Designing a nanobody against a DUF1905 domain-containing protein from Propionibacteriales

Target sequence: MKFTAELLATGKNTAGFEVPEPVVEALGGGARPKVSVTVNGFTFRTSIARMGGRYLLGVSADRRAEAGVAAGDVLEIDVELDTAPRELDLLHTHRAR

Starting nanobody, numbered sequentially along the chain rather than by an antibody scheme: EVQLVESGGGLVQPGGSLRLSCAASGFTFDTYYDAWFRQAPGKEREGVSGIDTEIGLTYYADSVKGRFTISSDNAKNTVYLQMNSLRPEDTAVYYCARGPPDEDGNLREGSFDYWGKGTLVTVSS

The predicted pose of the binder on its target:
Amino acid sequence: MKFTAELLATGKNTAGFEVPEPVVEALGGGARPKVSVTVNGFTFRTSIARMGGRYLLGVSADRRAEAGVAAGDVLEIDVELDTAPRELDLLHTHRAR
Amino acid sequence: EVQLVESGGGLVQPGGSLRLSCAASGFTFDTYYDAWFRQAPGKEREGVSGIDTEIGLTYYADSVKGRFTISSDNAKNTVYLQMNSLRPEDTAVYYCARGPPDEDGNLREGSFDYWGKGTLVTVSS
Repeated sequence: MKFTAELLATGKNTAGFEVPEPVVEALGGGARPKVSVTVNGFTFRTSIARMGGRYLLGVSADRRAEAGVAAGDVLEIDVELDTAPRELDLLHTHRAR
Repeated sequence: EVQLVESGGGLVQPGGSLRLSCAASGFTFDTYYDAWFRQAPGKEREGVSGIDTEIGLTYYADSVKGRFTISSDNAKNTVYLQMNSLRPEDTAVYYCARGPPDEDGNLREGSFDYWGKGTLVTVSS
């Protein structure tokens, strides 16, 4: 599912997309959907966070650098539910990278 | 104004234990990825442990796996690092960090937007 948005500066060192409520509803993943996001050809996995009735898709500094994007850019975002059944345990450990 | 404040650092003998706390305030979204980093004298800052607080998914550096446990108390907006079987090489300033949700469990500095000022842990005889 695709939408167009400005990458917003959300704080001193932070940026994200506000996700339109109709897009969140159409995803069908509840109030905090786990998503695979593609922007400017770069794909990453995150979840959509909430503040009141507003939805934020945060993009870390590393992800902005990888995608070649900056706050103020108007971008097309391709967002899809991450419904892969890979989360079988509530507690498990991954190696640091 | 957002803030992360670490506490619980101090001097401990080898084999001892400490619990670090990271209290978050001023944050307005309901989901984050939180981590502990450490920087030993003369070394680069390195990722220690991370937690996805929504589902309790945890990540550890190999050097601390089995000895350190990350946990969260979402009602208190606080993340903990229980450090057991401490060794002199664990001596470092420990930093709490917070970033956007990261389902890949990255422990690189650029994955985190907010940082505490750090708390010193010294492991010495």

All structures and binding effects here are model predictions, and experiments might show something different.

1. The first trial evaluated T28->V + D52->N + G56->E. This binder was predicted to bind more strongly than the starting design and became the baseline. In CDR1, V28 rested against the target's M51 as threonine had, offering a wholly nonpolar side chain to a nonpolar partner. In CDR2, position 52 had no stable contact before or after, while E56 just reached the target's R95. The binder's R108 also gained a salt bridge to the target's E66. No one substitution could be credited.

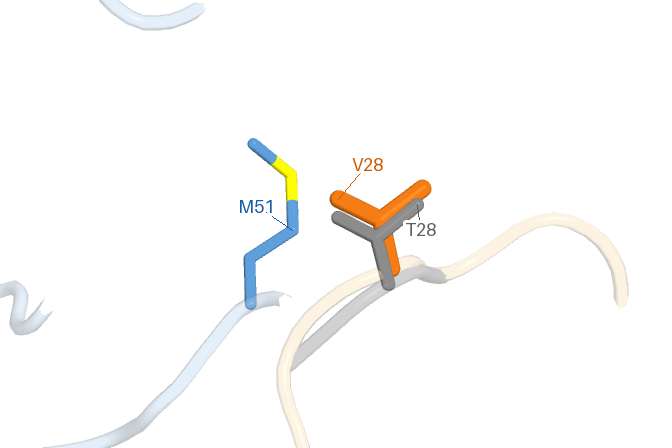
T28->V beside the target's M51, with the old side chain in gray, the new one in orange and target residues in blue. Only one of the repeated predictions is pictured each time, with dashes for its possible hydrogen bonds; the description keeps to bonds found in a majority of the models.

2. F29->S + R108->Q was predicted to render the binder far less potent at binding the target, so the baseline stayed. F29 in CDR1 had lain against the target's A49, R50, M51 and L56, and R108 in CDR3 had formed salt bridges with the target's D62 and E66. The variant could not be placed reliably on the target. Serine lacks the ring and glutamine the charge, so either loss might have been responsible.

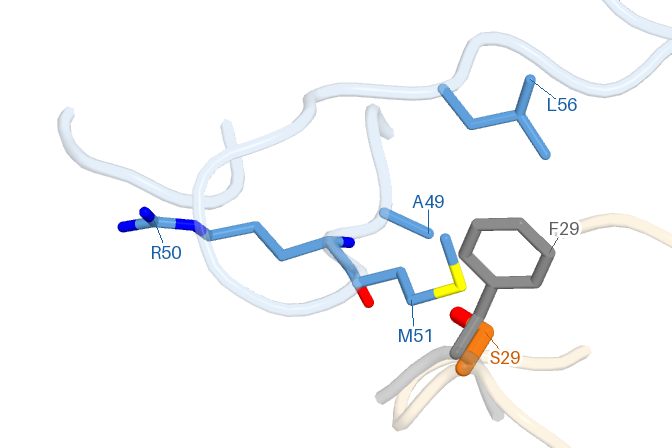
F29->S near the target's A49, R50, M51 and L56, with the variant laid onto the earlier design's pose.

3. With V28->N + I55->S in place, predicted binding rose, and both substitutions were carried forward. N28 kept the contact with the target's M51, so that contact did not require a hydrophobic residue. In CDR2, I55 had leaned on the target's K34, which the smaller serine only grazed. Polar side chains may have suited these positions, but the contacts did not explain the gain.

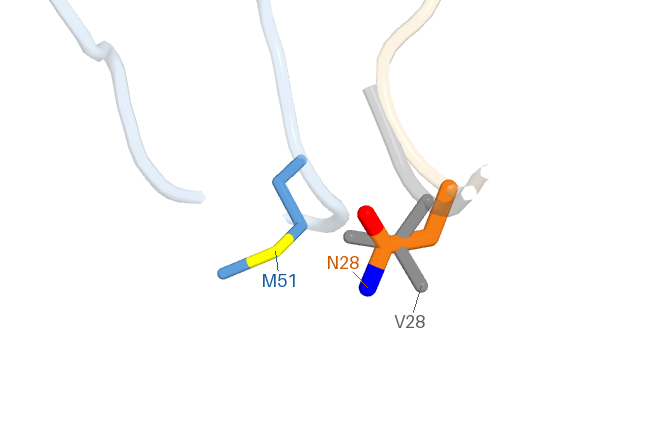
V28->N beside the target's M51.

4. N28->T + S55->I appeared to impair predicted binding severely and was discarded. N28's contact with the target's M51 and S55's light touch on its K34 gave way to a complex with no dependable pose. The starting design had docked with these same two residues, T28 and I55, so their effect seemed to depend on the surrounding sequence.

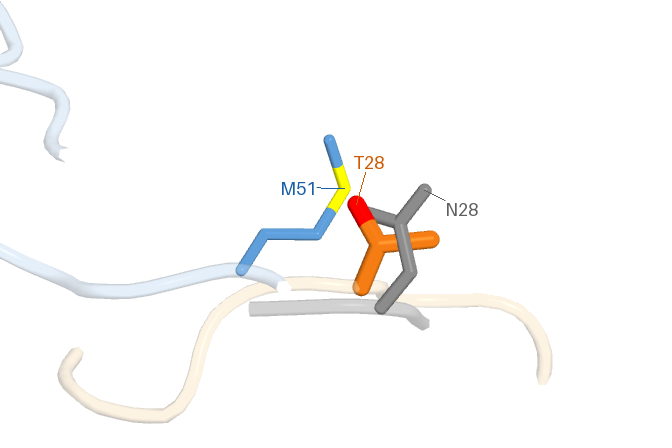
N28->T beside the target's M51.

5. Given D30->E + L57->F, the variant was expected to fall far short of the baseline, which was retained. D30 in CDR1 had made a salt bridge to the target's R32 and two hydrogen bonds to the backbone of its R50, one from its own backbone. E30 kept the salt bridge but lost both hydrogen bonds, and the binder's T31 left the target's A49. In CDR2, F57 kept leucine's contact with the target's R86 and added K34. Glutamate's extra carbon may have spoiled a close backbone fit, although F57 could have contributed to the drop.

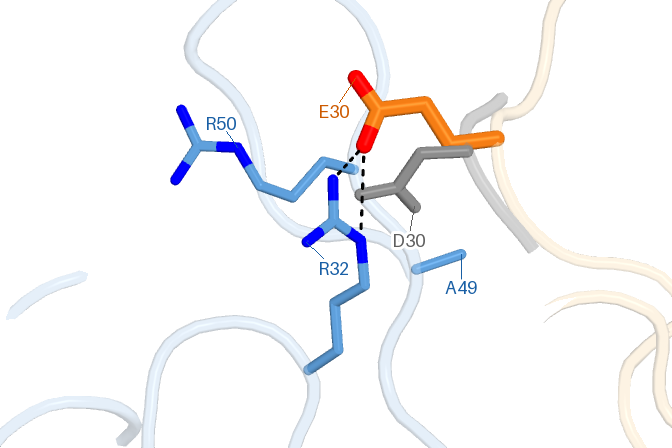
D30->E near the target's R32, A49 and R50.

6. Under P101->Y + R108->Y, predicted affinity for the target went down sharply, and neither substitution was kept. P101 in CDR3 had sat against the target's S47 while its backbone hydrogen-bonded to T46 and R63. No reliable pose emerged for the variant. Tyrosine could neither constrain the loop like proline nor replace R108's salt bridges to the target's D62 and E66, giving two plausible causes.

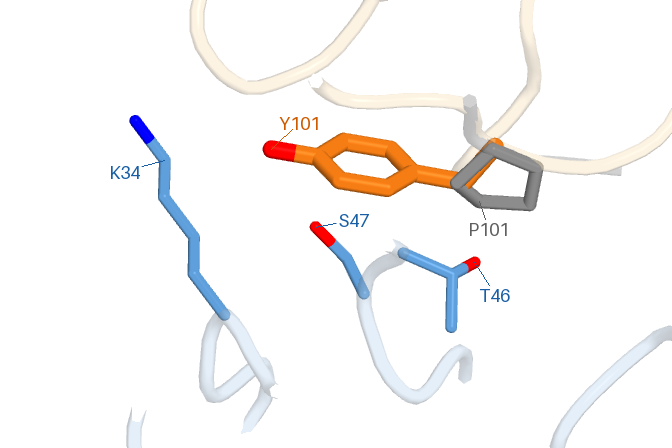
P101->Y near the target's K34, T46 and S47, with the variant laid onto the earlier design's pose.

7. This trial evaluated Y59->V. The binder was predicted to bind more weakly than the baseline, which stood. Y59 in CDR2 had lain against the target's L90, whereas valine met H94 instead, and the binder's L57 lost its contact with the target's R86. This lone substitution suggested that the long aromatic side chain fitted the target's C-terminal stretch better than a short, branched one.

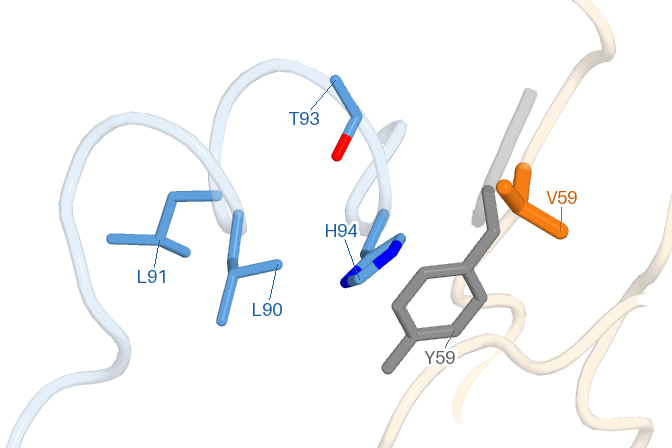
Y59->V near the target's L90, L91, T93 and H94.

8. P101->V + E103->F was predicted to leave the binder much less potent, and it was set aside. E103 in CDR3 had contacted the target's K34, R45 and T46, paired backbone to backbone with R45, and hydrogen-bonded to S47. The variant's position on the target was uncertain. Phenylalanine was probably a poor match for this basic, polar strand surface, but the proline beside the target's S47 had been removed too.

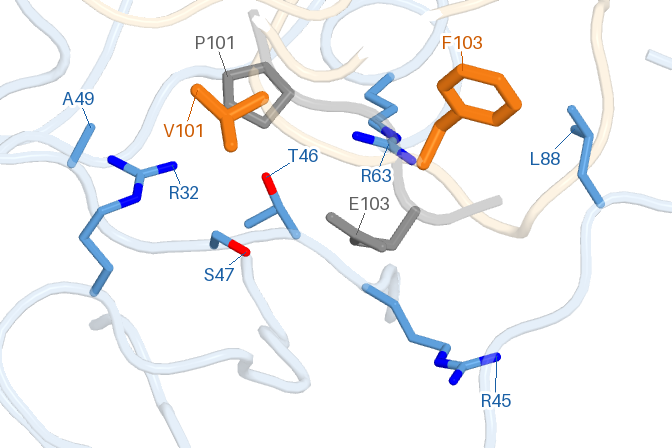
E103->F and P101->V near the target's R32, R45, T46, S47, A49, R63 and L88.

9. With Y59->N + P101->F + D104->I in place, predicted binding fell steeply, leaving the baseline unchanged. D104 in CDR3 had hydrogen-bonded to the backbone of the target's R45 and formed a salt bridge with R63, and an isoleucine side chain can do neither. The tyrosine against the target's L90 and the proline against its S47 were also replaced. With no trustworthy pose, the three effects could not be separated.

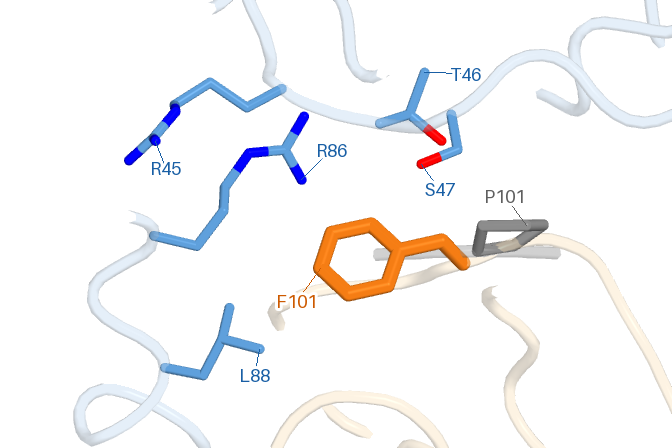
P101->F near the target's R45, T46, S47, R86 and L88.

10. P101->N + D104->E appeared to weaken predicted binding greatly and was not adopted. Yet N101 preserved the backbone hydrogen bonds to the target's T46 and R63 and added a hydrogen bond to S47. E104 preserved aspartate's bonds to R45 and R63 and also touched F44. Farther along, the binder's R108 lost its salt bridge to the target's E66. The local contacts hardly explained so large a drop. Every variant lacking P101 had fared badly, which hinted that proline's rigidity mattered, though it was never replaced alone.

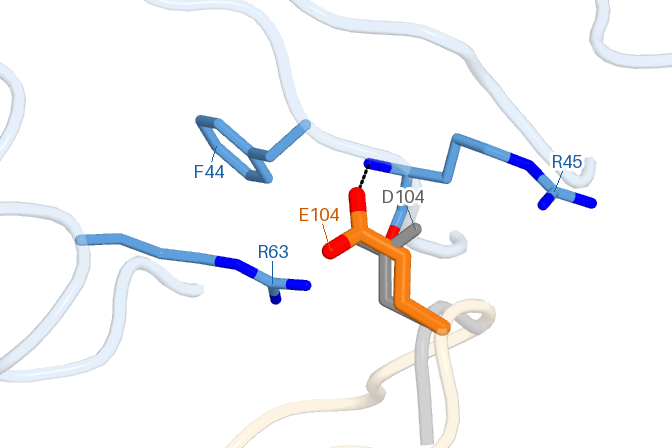
D104->E near the target's F44, R45 and R63.

11. Given E54->G, the variant was expected to surpass the baseline, and it took over that role. E54 in CDR2 had pressed against the target's R32 without forming a salt bridge, and glycine scarcely reached it. The pose shifted, bringing the binder's F29 onto the target's A49 and T31 onto R32. Removing the side chain may have given CDR1 room to settle. An acid beside an arginine was thus not automatically an asset.

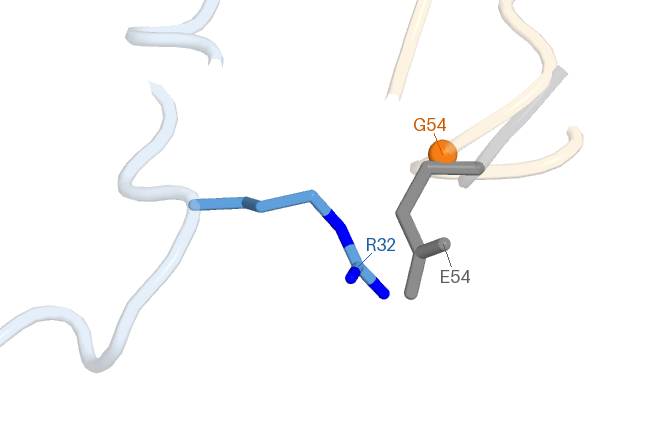
E54->G beside the target's R32.

12. Under F29->W + T31->A, predicted affinity went up, and the pair entered the baseline. W29 kept phenylalanine's contacts with the target's A49, M51 and L56 and extended to T10 and G58. Nearby in CDR1, A31 only brushed the target's R32 and A49, where threonine had made fuller contact. The larger ring probably covered this mostly nonpolar patch better, though the smaller neighbor may also have helped.

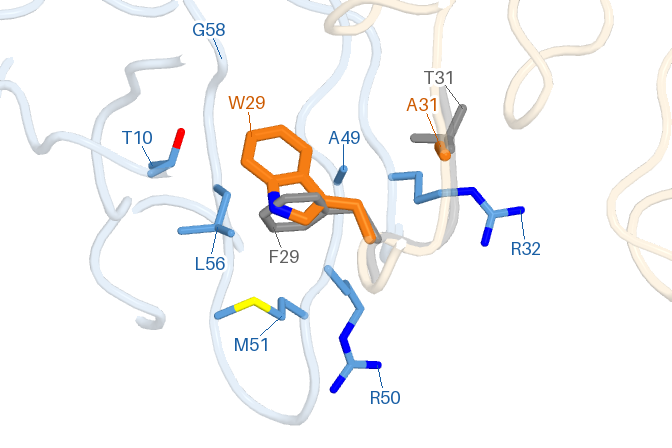
F29->W and T31->A near the target's T10, R32, A49, R50, M51, L56 and G58.

13. This trial evaluated N28->G + D102->N. The binder was predicted to bind far more weakly than the baseline and was dropped. G28 only skimmed the target's R50 and M51. In CDR3, D102 had formed a salt bridge with the target's R63, whereas neutral N102 lightly touched R45, T46 and R63. The binder gained a salt bridge from D30 to the target's R50, and contacts from N52 and E103 to S47. These apparently did not offset the lost charge pair, the thinner contact with M51, or both.

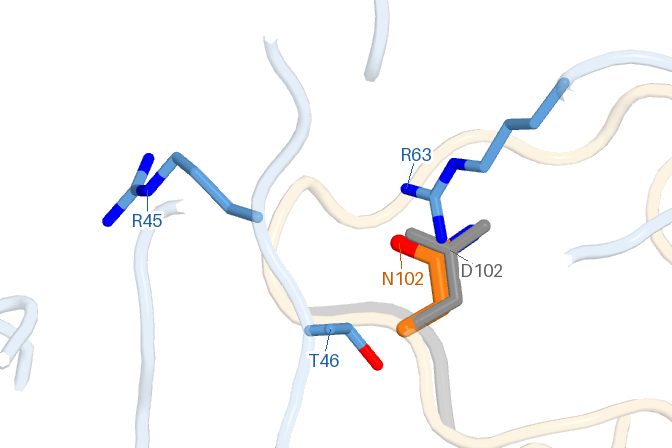
D102->N near the target's R45, T46 and R63.

14. G110->V was predicted to make the binder much less potent, so glycine stayed. G110 in CDR3 had made a backbone-to-backbone hydrogen bond with D62, in a helix of the target. Valine touched D62 but lost that bond. As the only substitution, it accounted for the drop, probably because a branched side chain blocked the close approach or disfavored a backbone shape that glycine allowed.

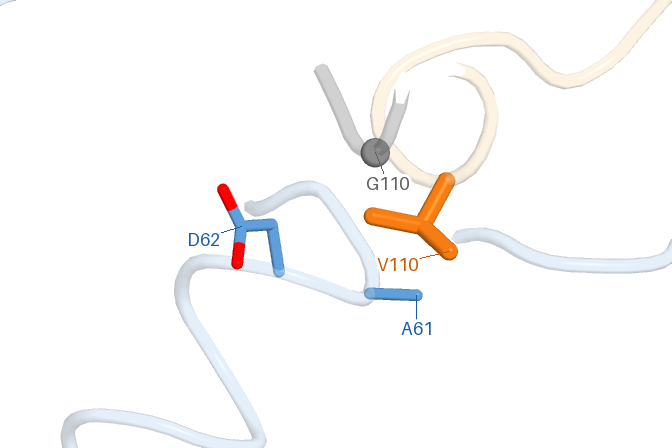
G110->V beside the target's A61 and D62.

15. With N28->S + Y114->E in place, predicted binding fell, and the baseline was kept. S28 made only marginal contact with the target's M51. In CDR3, Y114 had rested on the target's T14, while glutamate just grazed N13 and T14. The binder's W29 left the target's G58 and picked up R50, R54 and Y55. Looser packing at either substituted position could have been the cause.

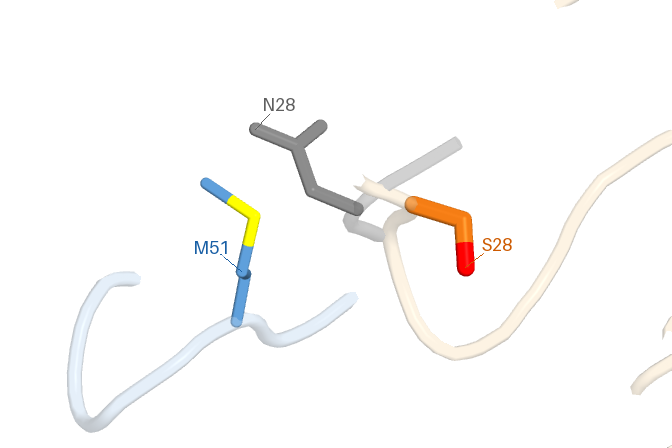
N28->S beside the target's M51.

16. N28->T + D30->G appeared to impair predicted binding heavily and was rejected. T28 had only a faint contact with the target's R50 and M51. G30 kept the backbone pairing with R50 and hydrogen-bonded to R32 through its backbone, but lost aspartate's salt bridge to R32 and side-chain hydrogen bond to R50. That hydrogen bond had also vanished with E30, suggesting that aspartate's exact reach mattered, although both variants carried a second substitution.

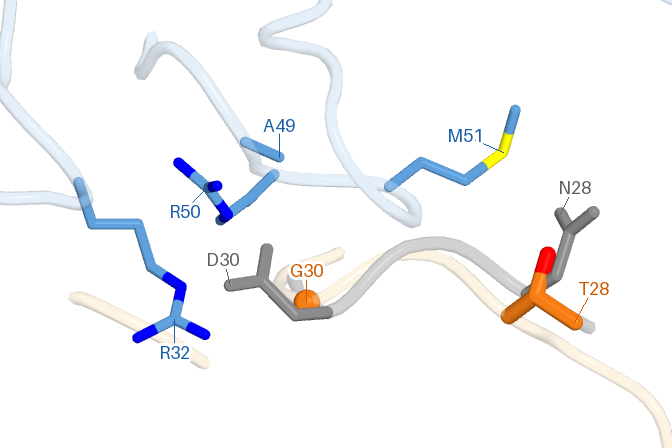
D30->G and N28->T near the target's R32, A49, R50 and M51.

The best design overall came from trial 12. It was predicted to bind far better than the start, with a confidently modelled interface, and carried T28->N + F29->W + T31->A + D52->N + E54->G + I55->S + G56->E.

Final sequence: EVQLVESGGGLVQPGGSLRLSCAASGFNWDAYYDAWFRQAPGKEREGVSGINTGSELTYYADSVKGRFTISSDNAKNTVYLQMNSLRPEDTAVYYCARGPPDEDGNLREGSFDYWGKGTLVTVSS

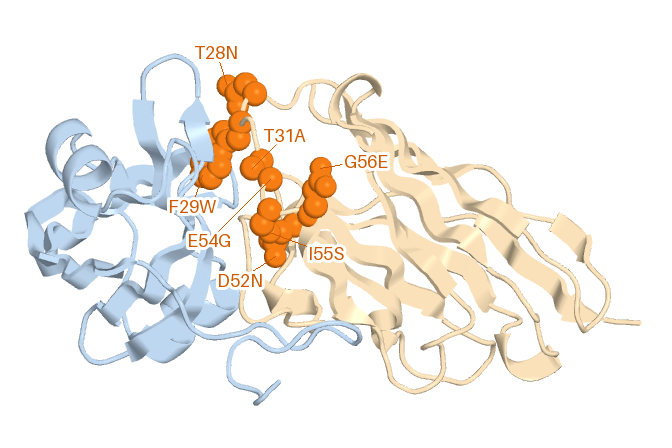
The whole final complex, with the target in pale blue, the binder in pale orange and side chains that differ from the start as orange spheres.

The predictions favored an interface carried by CDR1 and CDR3. In CDR1, they preferred a large aromatic at 29, with tryptophan covering the target's T10, A49, M51, L56 and G58. They also favored asparagine at 28 against M51 and aspartate at 30 to engage R32 and the R50 backbone. In CDR2, they favored glycine at 54 and tyrosine over valine at 59.

In CDR3, the predictions favored keeping proline at 101 and the acidic run D102, E103 and D104 against the target's basic K34, R45, R63 and R86. Arginine at 108 complemented the target's D62 and E66, glycine at 110 allowed backbone bonding to D62, and tyrosine at 114 covered T14. The evidence was most direct at 54, 59 and 110, which were each changed alone. On these predictions, the changes to avoid were shrinking the aromatics, neutralizing or lengthening the residues in salt bridges, replacing P101, and adding bulk at 110.